A nanobody against a Fusarium TUDOR domain-containing protein

The surface covered by this nanobody was a patch of short strands and loops on the hypervirulence associated protein TUDOR domain-containing protein from Fusarium. It offered exposed hydrophobic side chains, with acidic residues to one side and a lysine-bearing loop to the other. All structures and binding effects described here were predictions, obtained by assessing modelled interfaces, and none was measured.

Target sequence: MSSDEATNNFVFSNDEDRPHVDRADTIPPFFVGDKVKVLLSDGSTEGPYLVASVIPPDRCTLCHPGNHKKAKDGAVIEMAVLEAA

Starting nanobody: QVQLQESGGGLVQAGSSLRLACAATGSVSNIAIMGWYRQAPGKQRGMVAIINSGGSTKYADSVKGRFTISRDNAKNTVYLQMNSLKPEDTATYYCHALVFDEDGEYYYFYNYWGQGTQVTVSS

Backbone model:
């Protein structure tokens, strides 16, 4: 476990103006650094993850919050399957 | 590798407007987010407004409806239009850029800050 913080000093702000996510809203809801869970087909969730890169309008990649390692081998994820964590 | 230069601060009366600008130079192609944070004496630095490369914005609740962030991608410059200023808006305002990069199995996020510009709102 390296203590060399090659991880960046990025600043995420909690966006407290979204108290719930309405799935009928098609506006991309997530910014780089947002904490999310993946909604699985069986109704369970997986996470938490951070949104890493955003691919407009509605896709992204994910990373692990602690070390920013690529989650899911860098797979591109549709934001429709994500919820705020 | 990214340099940020703020301008537009000053001393104004309550109810007035100011427009801040922040020009980014250097390795600007990978800037994922730009925005404004502020810090008043004795307070922690807090987000005011951010804008991503696609133009989506977020605001602190205390400034919604009064402040507007915008960007000029050709100039790599973001602006903060601050209307209906209140004494509690008094702070040093800092430009921030989040640069995203990728190498191997990891993502990298780099934070760059300007030196700050003072906004003072008198009653």
């Amino acid at each position: 476990m390296s203590s060399d913080e090659a991880t960046n000093n990025f600043v995420f702000s909690n966006d407290e103006d979204r108290p719930h996510v309405d799935r009928a809203d098609t506006i991309p809801p997530f910014f780089v650094g947002d904490k999310v869970k993946v909604l699985l087909s069986d109704g369970s969730t997986e996470g938490p993850y951070l949104v890493a890169s955003v691919i407009p309008p509605d896709r992204c990649t994910l990373c692990h919050p602690g070390n920013h390692k690529k989650a899911k081998d860098g797979a591109v994820i549709e934001m429709a399957v994500l919820e705020a964590a | 590798q990214v340099q940020l230069q703020e301008s537009g601060g000053g001393l104004v009366q309550a109810g007035s407007s100011l427009r801040l600008a922040c020009a980014a130079t250097g390795s600007v192609s990978n800037i994922a987010i730009m925005g404004w944070y502020r810090q008043a004496p004795g307070k922690q630095r807090g987000m005011v407004a951010i804008i991503n490369s696609g133009g989506s914005t977020k605001y602190a609740d205390s400034v919604k409806g009064r402040f507007t962030i915008s960007r000029d991608n050709a100039k790599n410059t973001v602006y903060l239009q601050m209307n209906s200023l209140k004494p509690e808006d008094t702070a040093t305002y800092y430009c921030h850029a989040l640069v995203f990069d990728e190498d191997g199995e990891y993502y990298y996020f780099y934070n760059y800050w300007g030196q700050g510009t003072q906004v003072t709102v008198s009653s």

Residues are numbered sequentially along each chain, without an antibody numbering scheme. At the start, the binder's CDR1 and CDR2 gathered around target Phe31, while CDR3 lay across target Val32, Ala52 and Ser53 and followed the loop from Asn67 to Lys70. Each candidate was made from, and compared with, the template, meaning the best design up to that point.

The first candidate carried Tyr107Asp in CDR3, and the predicted effect was strongly negative. The tyrosine had rested against target Ala52, Cys63 and Lys70, hydrogen bonded to Thr61, and paired its backbone with that of His68. With aspartate, the binder could not be placed reliably. A short, charged side chain probably could neither fill this partly nonpolar site nor reach Thr61.

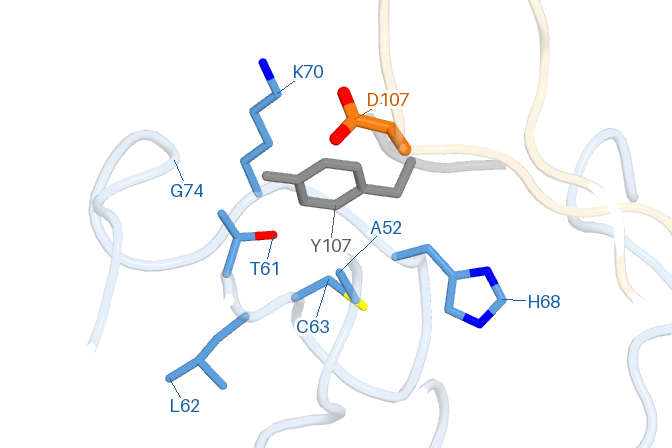
Tyr107Asp overlaid on the template's pose near target Ala52, Thr61 and Cys63, with the old side chain gray, the new one orange and the target blue. Only one of the repeated predictions is pictured each time, with dashes for its possible hydrogen bonds; the text goes by what most predictions agree on, which may be fewer bonds.

Combining Ile50Phe in CDR2 with Glu105Leu and Tyr107Phe in CDR3 had a large negative predicted effect. Binder Ile50 had touched target Phe31, and Glu105 had lain against Lys69 while bonding backbone to backbone with Lys70. The candidate gave no dependable binding arrangement. Losing the tyrosine hydroxyl, removing an acid beside the lysines or crowding Phe31 could each have contributed, but the swaps could not be separated.

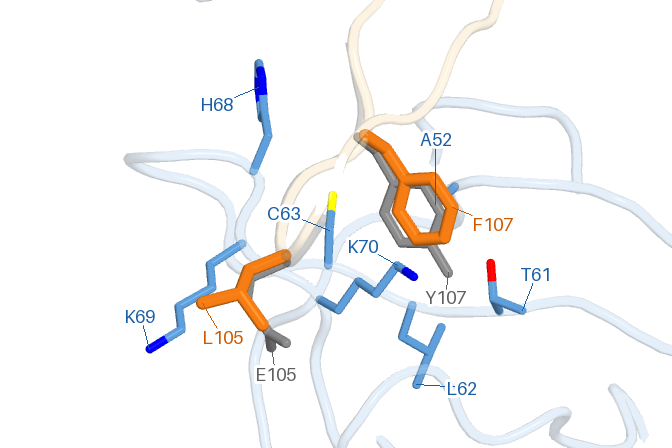
Tyr107Phe and Glu105Leu overlaid on the template's pose near target Thr61, Cys63, Lys69 and Lys70.

For Tyr107Arg, the predicted effect was strongly negative. The tyrosine's fit against target Ala52, Cys63 and Lys70 again gave way to an uncertain docking. Arginine has length and can donate hydrogen bonds, but it would bring positive charge close to Lys70. Since both charges had fared poorly, the site seemed to prefer a neutral ring.

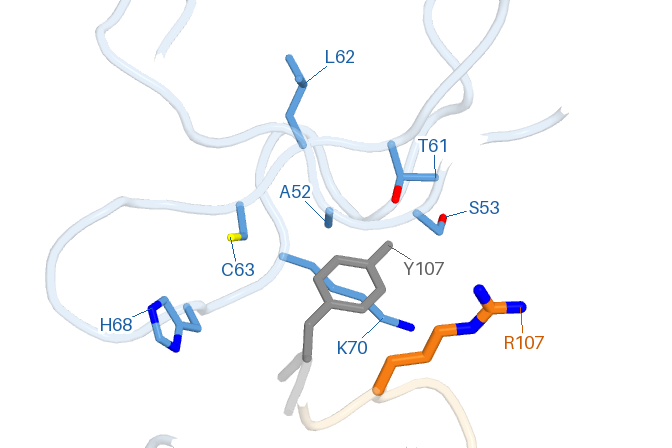
Tyr107Arg overlaid on the template's pose near target Ala52, Thr61, Cys63 and Lys70.

Lys58Arg, in CDR2, had a large positive predicted effect. The lysine had touched target Asp15 and Phe31 and formed salt bridges with Asp15 and Asp34. The binder settled in a somewhat different position, where arginine gave up Asp15, kept Phe31 and Asp34, and added a hydrogen bond to the backbone of Pro29. Its broad guanidinium group probably helped by engaging a carboxylate and a backbone carbonyl at once. This candidate became the template.

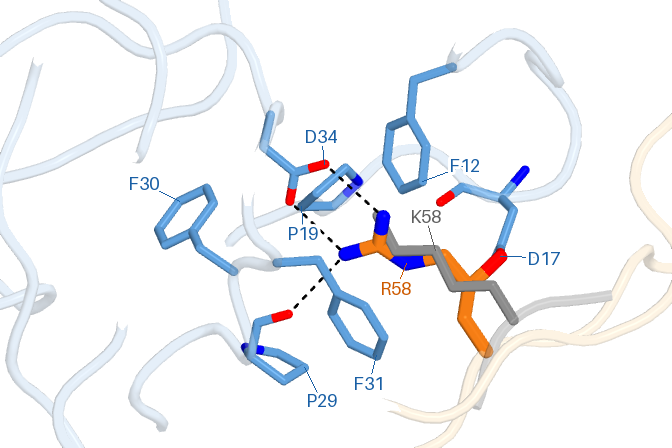
Lys58Arg beside target Pro29, Phe31 and Asp34.

With Ile50Arg, the predicted effect was negative by a wide margin. Arginine touched target Phe31, as isoleucine had. Elsewhere, binder Glu105 gained a salt bridge with target Lys69, while binder Phe109 lost contact with target Cys63. A likely cost was placing a charge against the phenyl ring with no acidic partner to compensate.

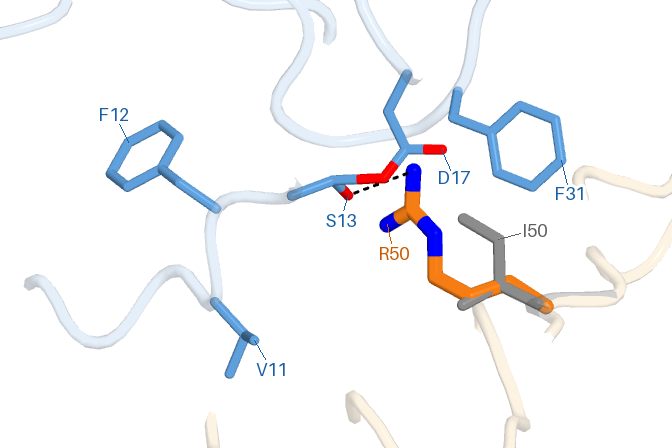
Ile50Arg near target Phe12, Asp17 and Phe31.

Tyr112Phe, at the end of CDR3, was predicted to be neutral. Neither ring made lasting contact with the target, so the hydroxyl appeared dispensable. The template stayed as it was.

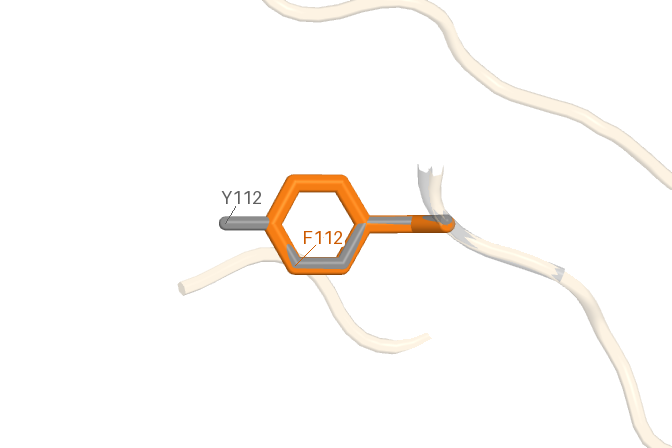
Tyr112Phe with the template overlaid on the candidate's pose and no target residue near enough to draw.

The predicted effect of Tyr106Leu was negative. This CDR3 tyrosine had spanned target Asn67 and Lys69, whereas leucine reached only Lys69. The longer, flatter side chain was probably better suited to lying along that polar loop.

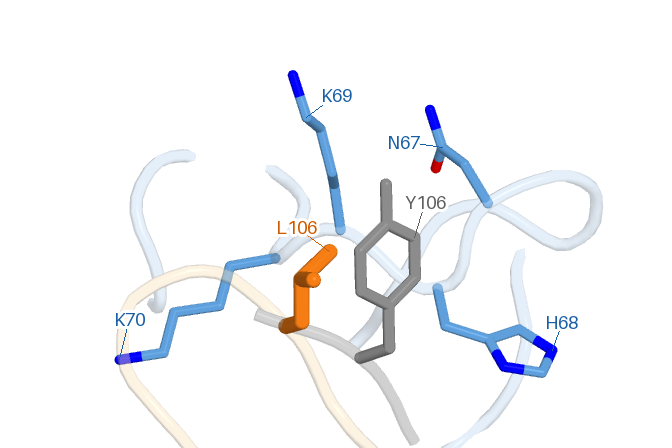
Tyr106Leu beside target Asn67 and Lys69.

Tyr59Leu left the prediction essentially unchanged and was not kept. Although next to binder Arg58 in CDR2, this position had no persistent contact with the target as either tyrosine or leucine.

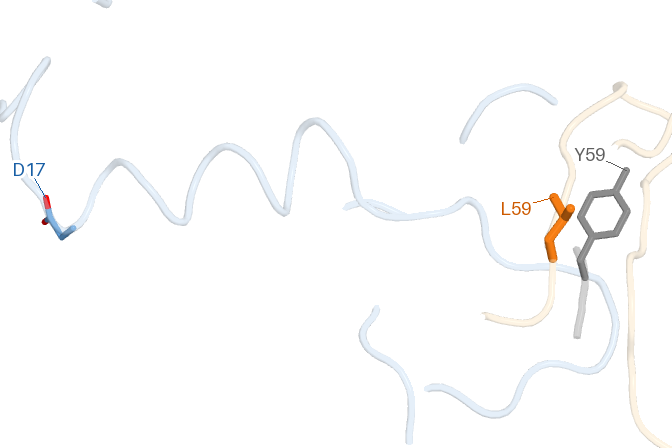
Tyr59Leu with target Asp17 nearby.

Tyr112Asn produced a negative predicted effect. Neither residue engaged the target steadily, so the contacts offered no explanation. Since phenylalanine had been tolerated, a ring here may have supported the conformation of CDR3 itself.

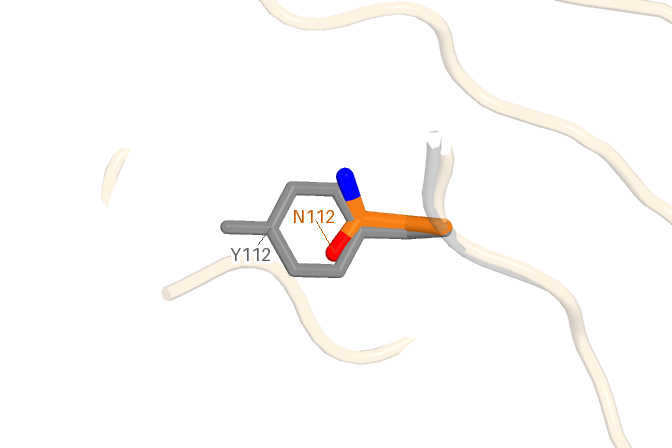
Tyr112Asn with the template overlaid on the candidate's pose and no target residue within drawing range.

For Leu98Tyr, in CDR3, the predicted effect was negative. Both side chains met target Val32, but in the candidate, binder Ile33 lost its own contact with that valine. The larger ring may have crowded a spot that leucine could share with its neighbours.

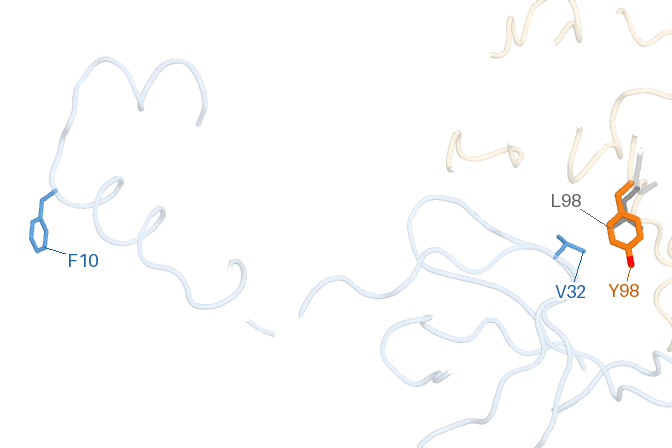
Leu98Tyr near target Phe10 and Val32.

The next candidate joined Ile51Leu and Tyr59Lys in CDR2 with Tyr107Asp, and its predicted effect was heavily negative. Binder Ile51 had only grazed target Phe31 and Tyr59 had made no stable contact, while Tyr107 had occupied its site by target Ala52, Thr61 and Cys63. No trustworthy complex emerged. Tyr107Asp alone had done the same to the starting design, making it the likeliest cause and leaving the other swaps unjudged.

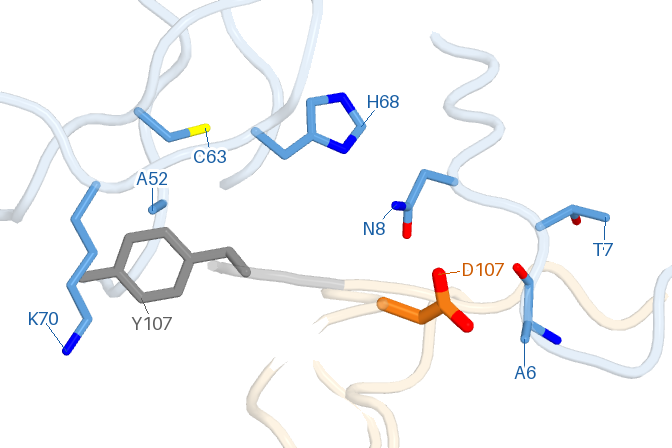
Tyr107Asp overlaid on the template's pose near target Ala52, Cys63, His68 and Lys70.

Ser56Phe, in CDR2, came out neutral in the prediction. Serine had touched target Phe31; phenylalanine reached Pro29 as well, and the binder moved somewhat on the surface. The extra hydrophobic contact brought no evident advantage, and the swap was not adopted.

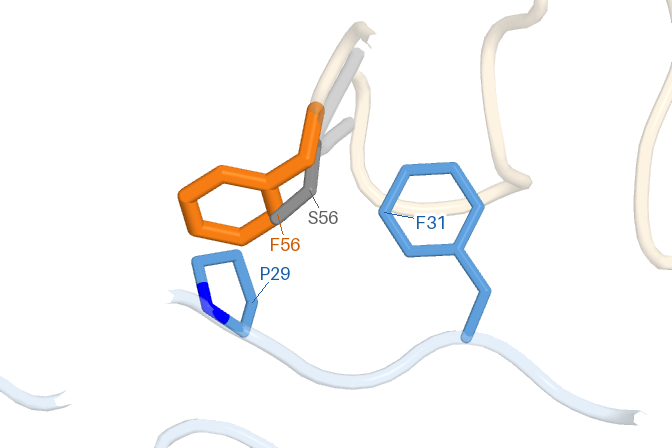
Ser56Phe beside target Pro29 and Phe31.

A large negative predicted effect followed Arg58Ser. Serine still touched target Phe31, but both the Asp34 salt bridge and the hydrogen bond to the Pro29 backbone disappeared. Binder Glu102 also stopped resting against target Lys70. Together with the lysine comparison, this suggested that the position needed reach and positive charge, best delivered by a guanidinium group.

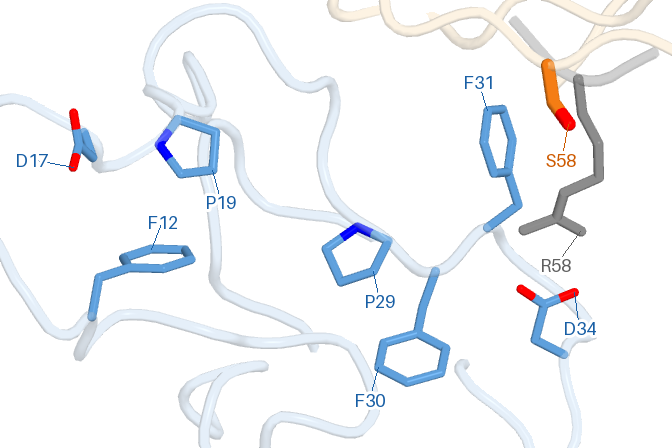
Arg58Ser near target Pro29, Phe31 and Asp34.

Ile33Thr, in CDR1, had no appreciable predicted effect and left the template in place. Isoleucine had contacted target Phe31 and Val32, while threonine retained only Phe31. A smaller, more polar branched residue seemed sufficient here.

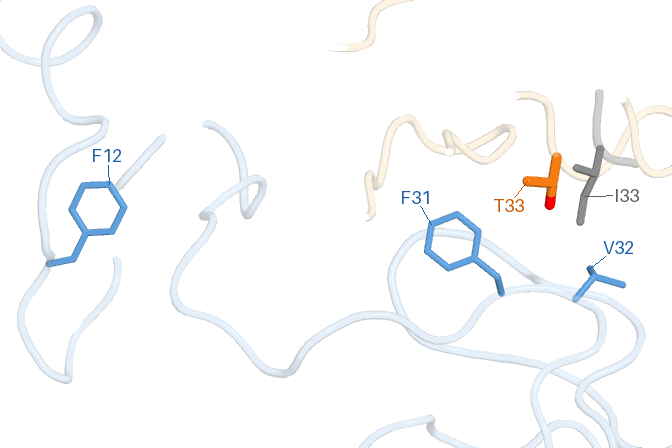
Ile33Thr beside target Phe31 and Val32.

With Phe100Leu in CDR3, the predicted effect was positive. Leucine covered the same target residues as phenylalanine, namely Val32, Ala52 and Ser53. New contacts appeared elsewhere, between binder Tyr37 and target Val11 and between binder Asn111 and target Phe10. The smaller side chain may have let the binder seat more closely against these short residues. This candidate became the template, carrying Arg58 with it.

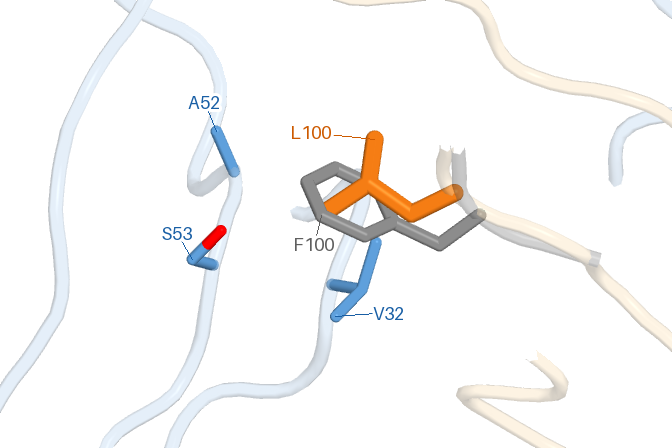
Phe100Leu against target Val32, Ala52 and Ser53.

Val28Thr and Ile33Thr in CDR1, made together with Ser56Asn in CDR2, had a positive predicted effect. Binder position 28 had no steady target contact before or after, Thr33 again kept target Phe31 but not Val32, and Asn56 touched target Pro29 and Phe31, as serine did in this template. The binder repositioned, and its Tyr37 left target Val11 while its Phe109 and Asn111 left target Phe10. These contacts did not account for the gain, and no single swap could be credited. All three were kept.

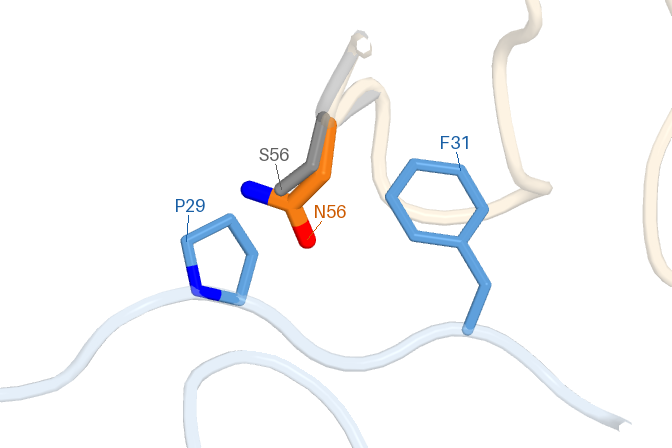
Ser56Asn beside target Pro29 and Phe31.

That candidate was the best overall, with a confidently modelled interface and a large predicted improvement over the start. It carried Val28Thr, Ile33Thr, Ser56Asn, Lys58Arg and Phe100Leu.

Final nanobody: QVQLQESGGGLVQAGSSLRLACAATGSTSNIATMGWYRQAPGKQRGMVAIINSGGNTRYADSVKGRFTISRDNAKNTVYLQMNSLKPEDTATYYCHALVLDEDGEYYYFYNYWGQGTQVTVSS

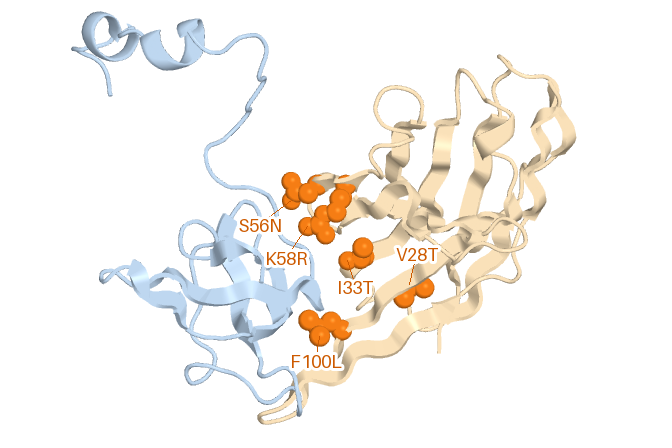
The final complex, with the target pale blue, the binder pale orange and side chains differing from the start as orange spheres.

Taken together, the predictions favored a binder that surrounded target Phe31 and Val32 with modestly sized, mostly uncharged side chains and secured that patch on both sides. On one side, they favored arginine at binder position 58, reaching target Asp34 and the Pro29 backbone. On the other, they favored tyrosine at binder 107, set among target Ala52, Thr61 and Cys63, and tyrosine at 106, along target Asn67 and Lys69. CDR3 backbone hydrogen bonds to target His68 and Lys70, and the salt bridge from binder Glu102 to Lys70, were present at both start and finish, though their worth was not tested separately.

Between those anchors, the predictions preferred leucine to the aromatics tried at binder 98 and 100, and isoleucine to arginine at 50. Binder positions 33, 56 and 59 tolerated the single swaps tried, while 112 appeared to need its ring despite lying off the interface. The changes to avoid, by these predictions, were a charge at 107 or 50, a shorter side chain at 58 or 106, and extra bulk against target Val32.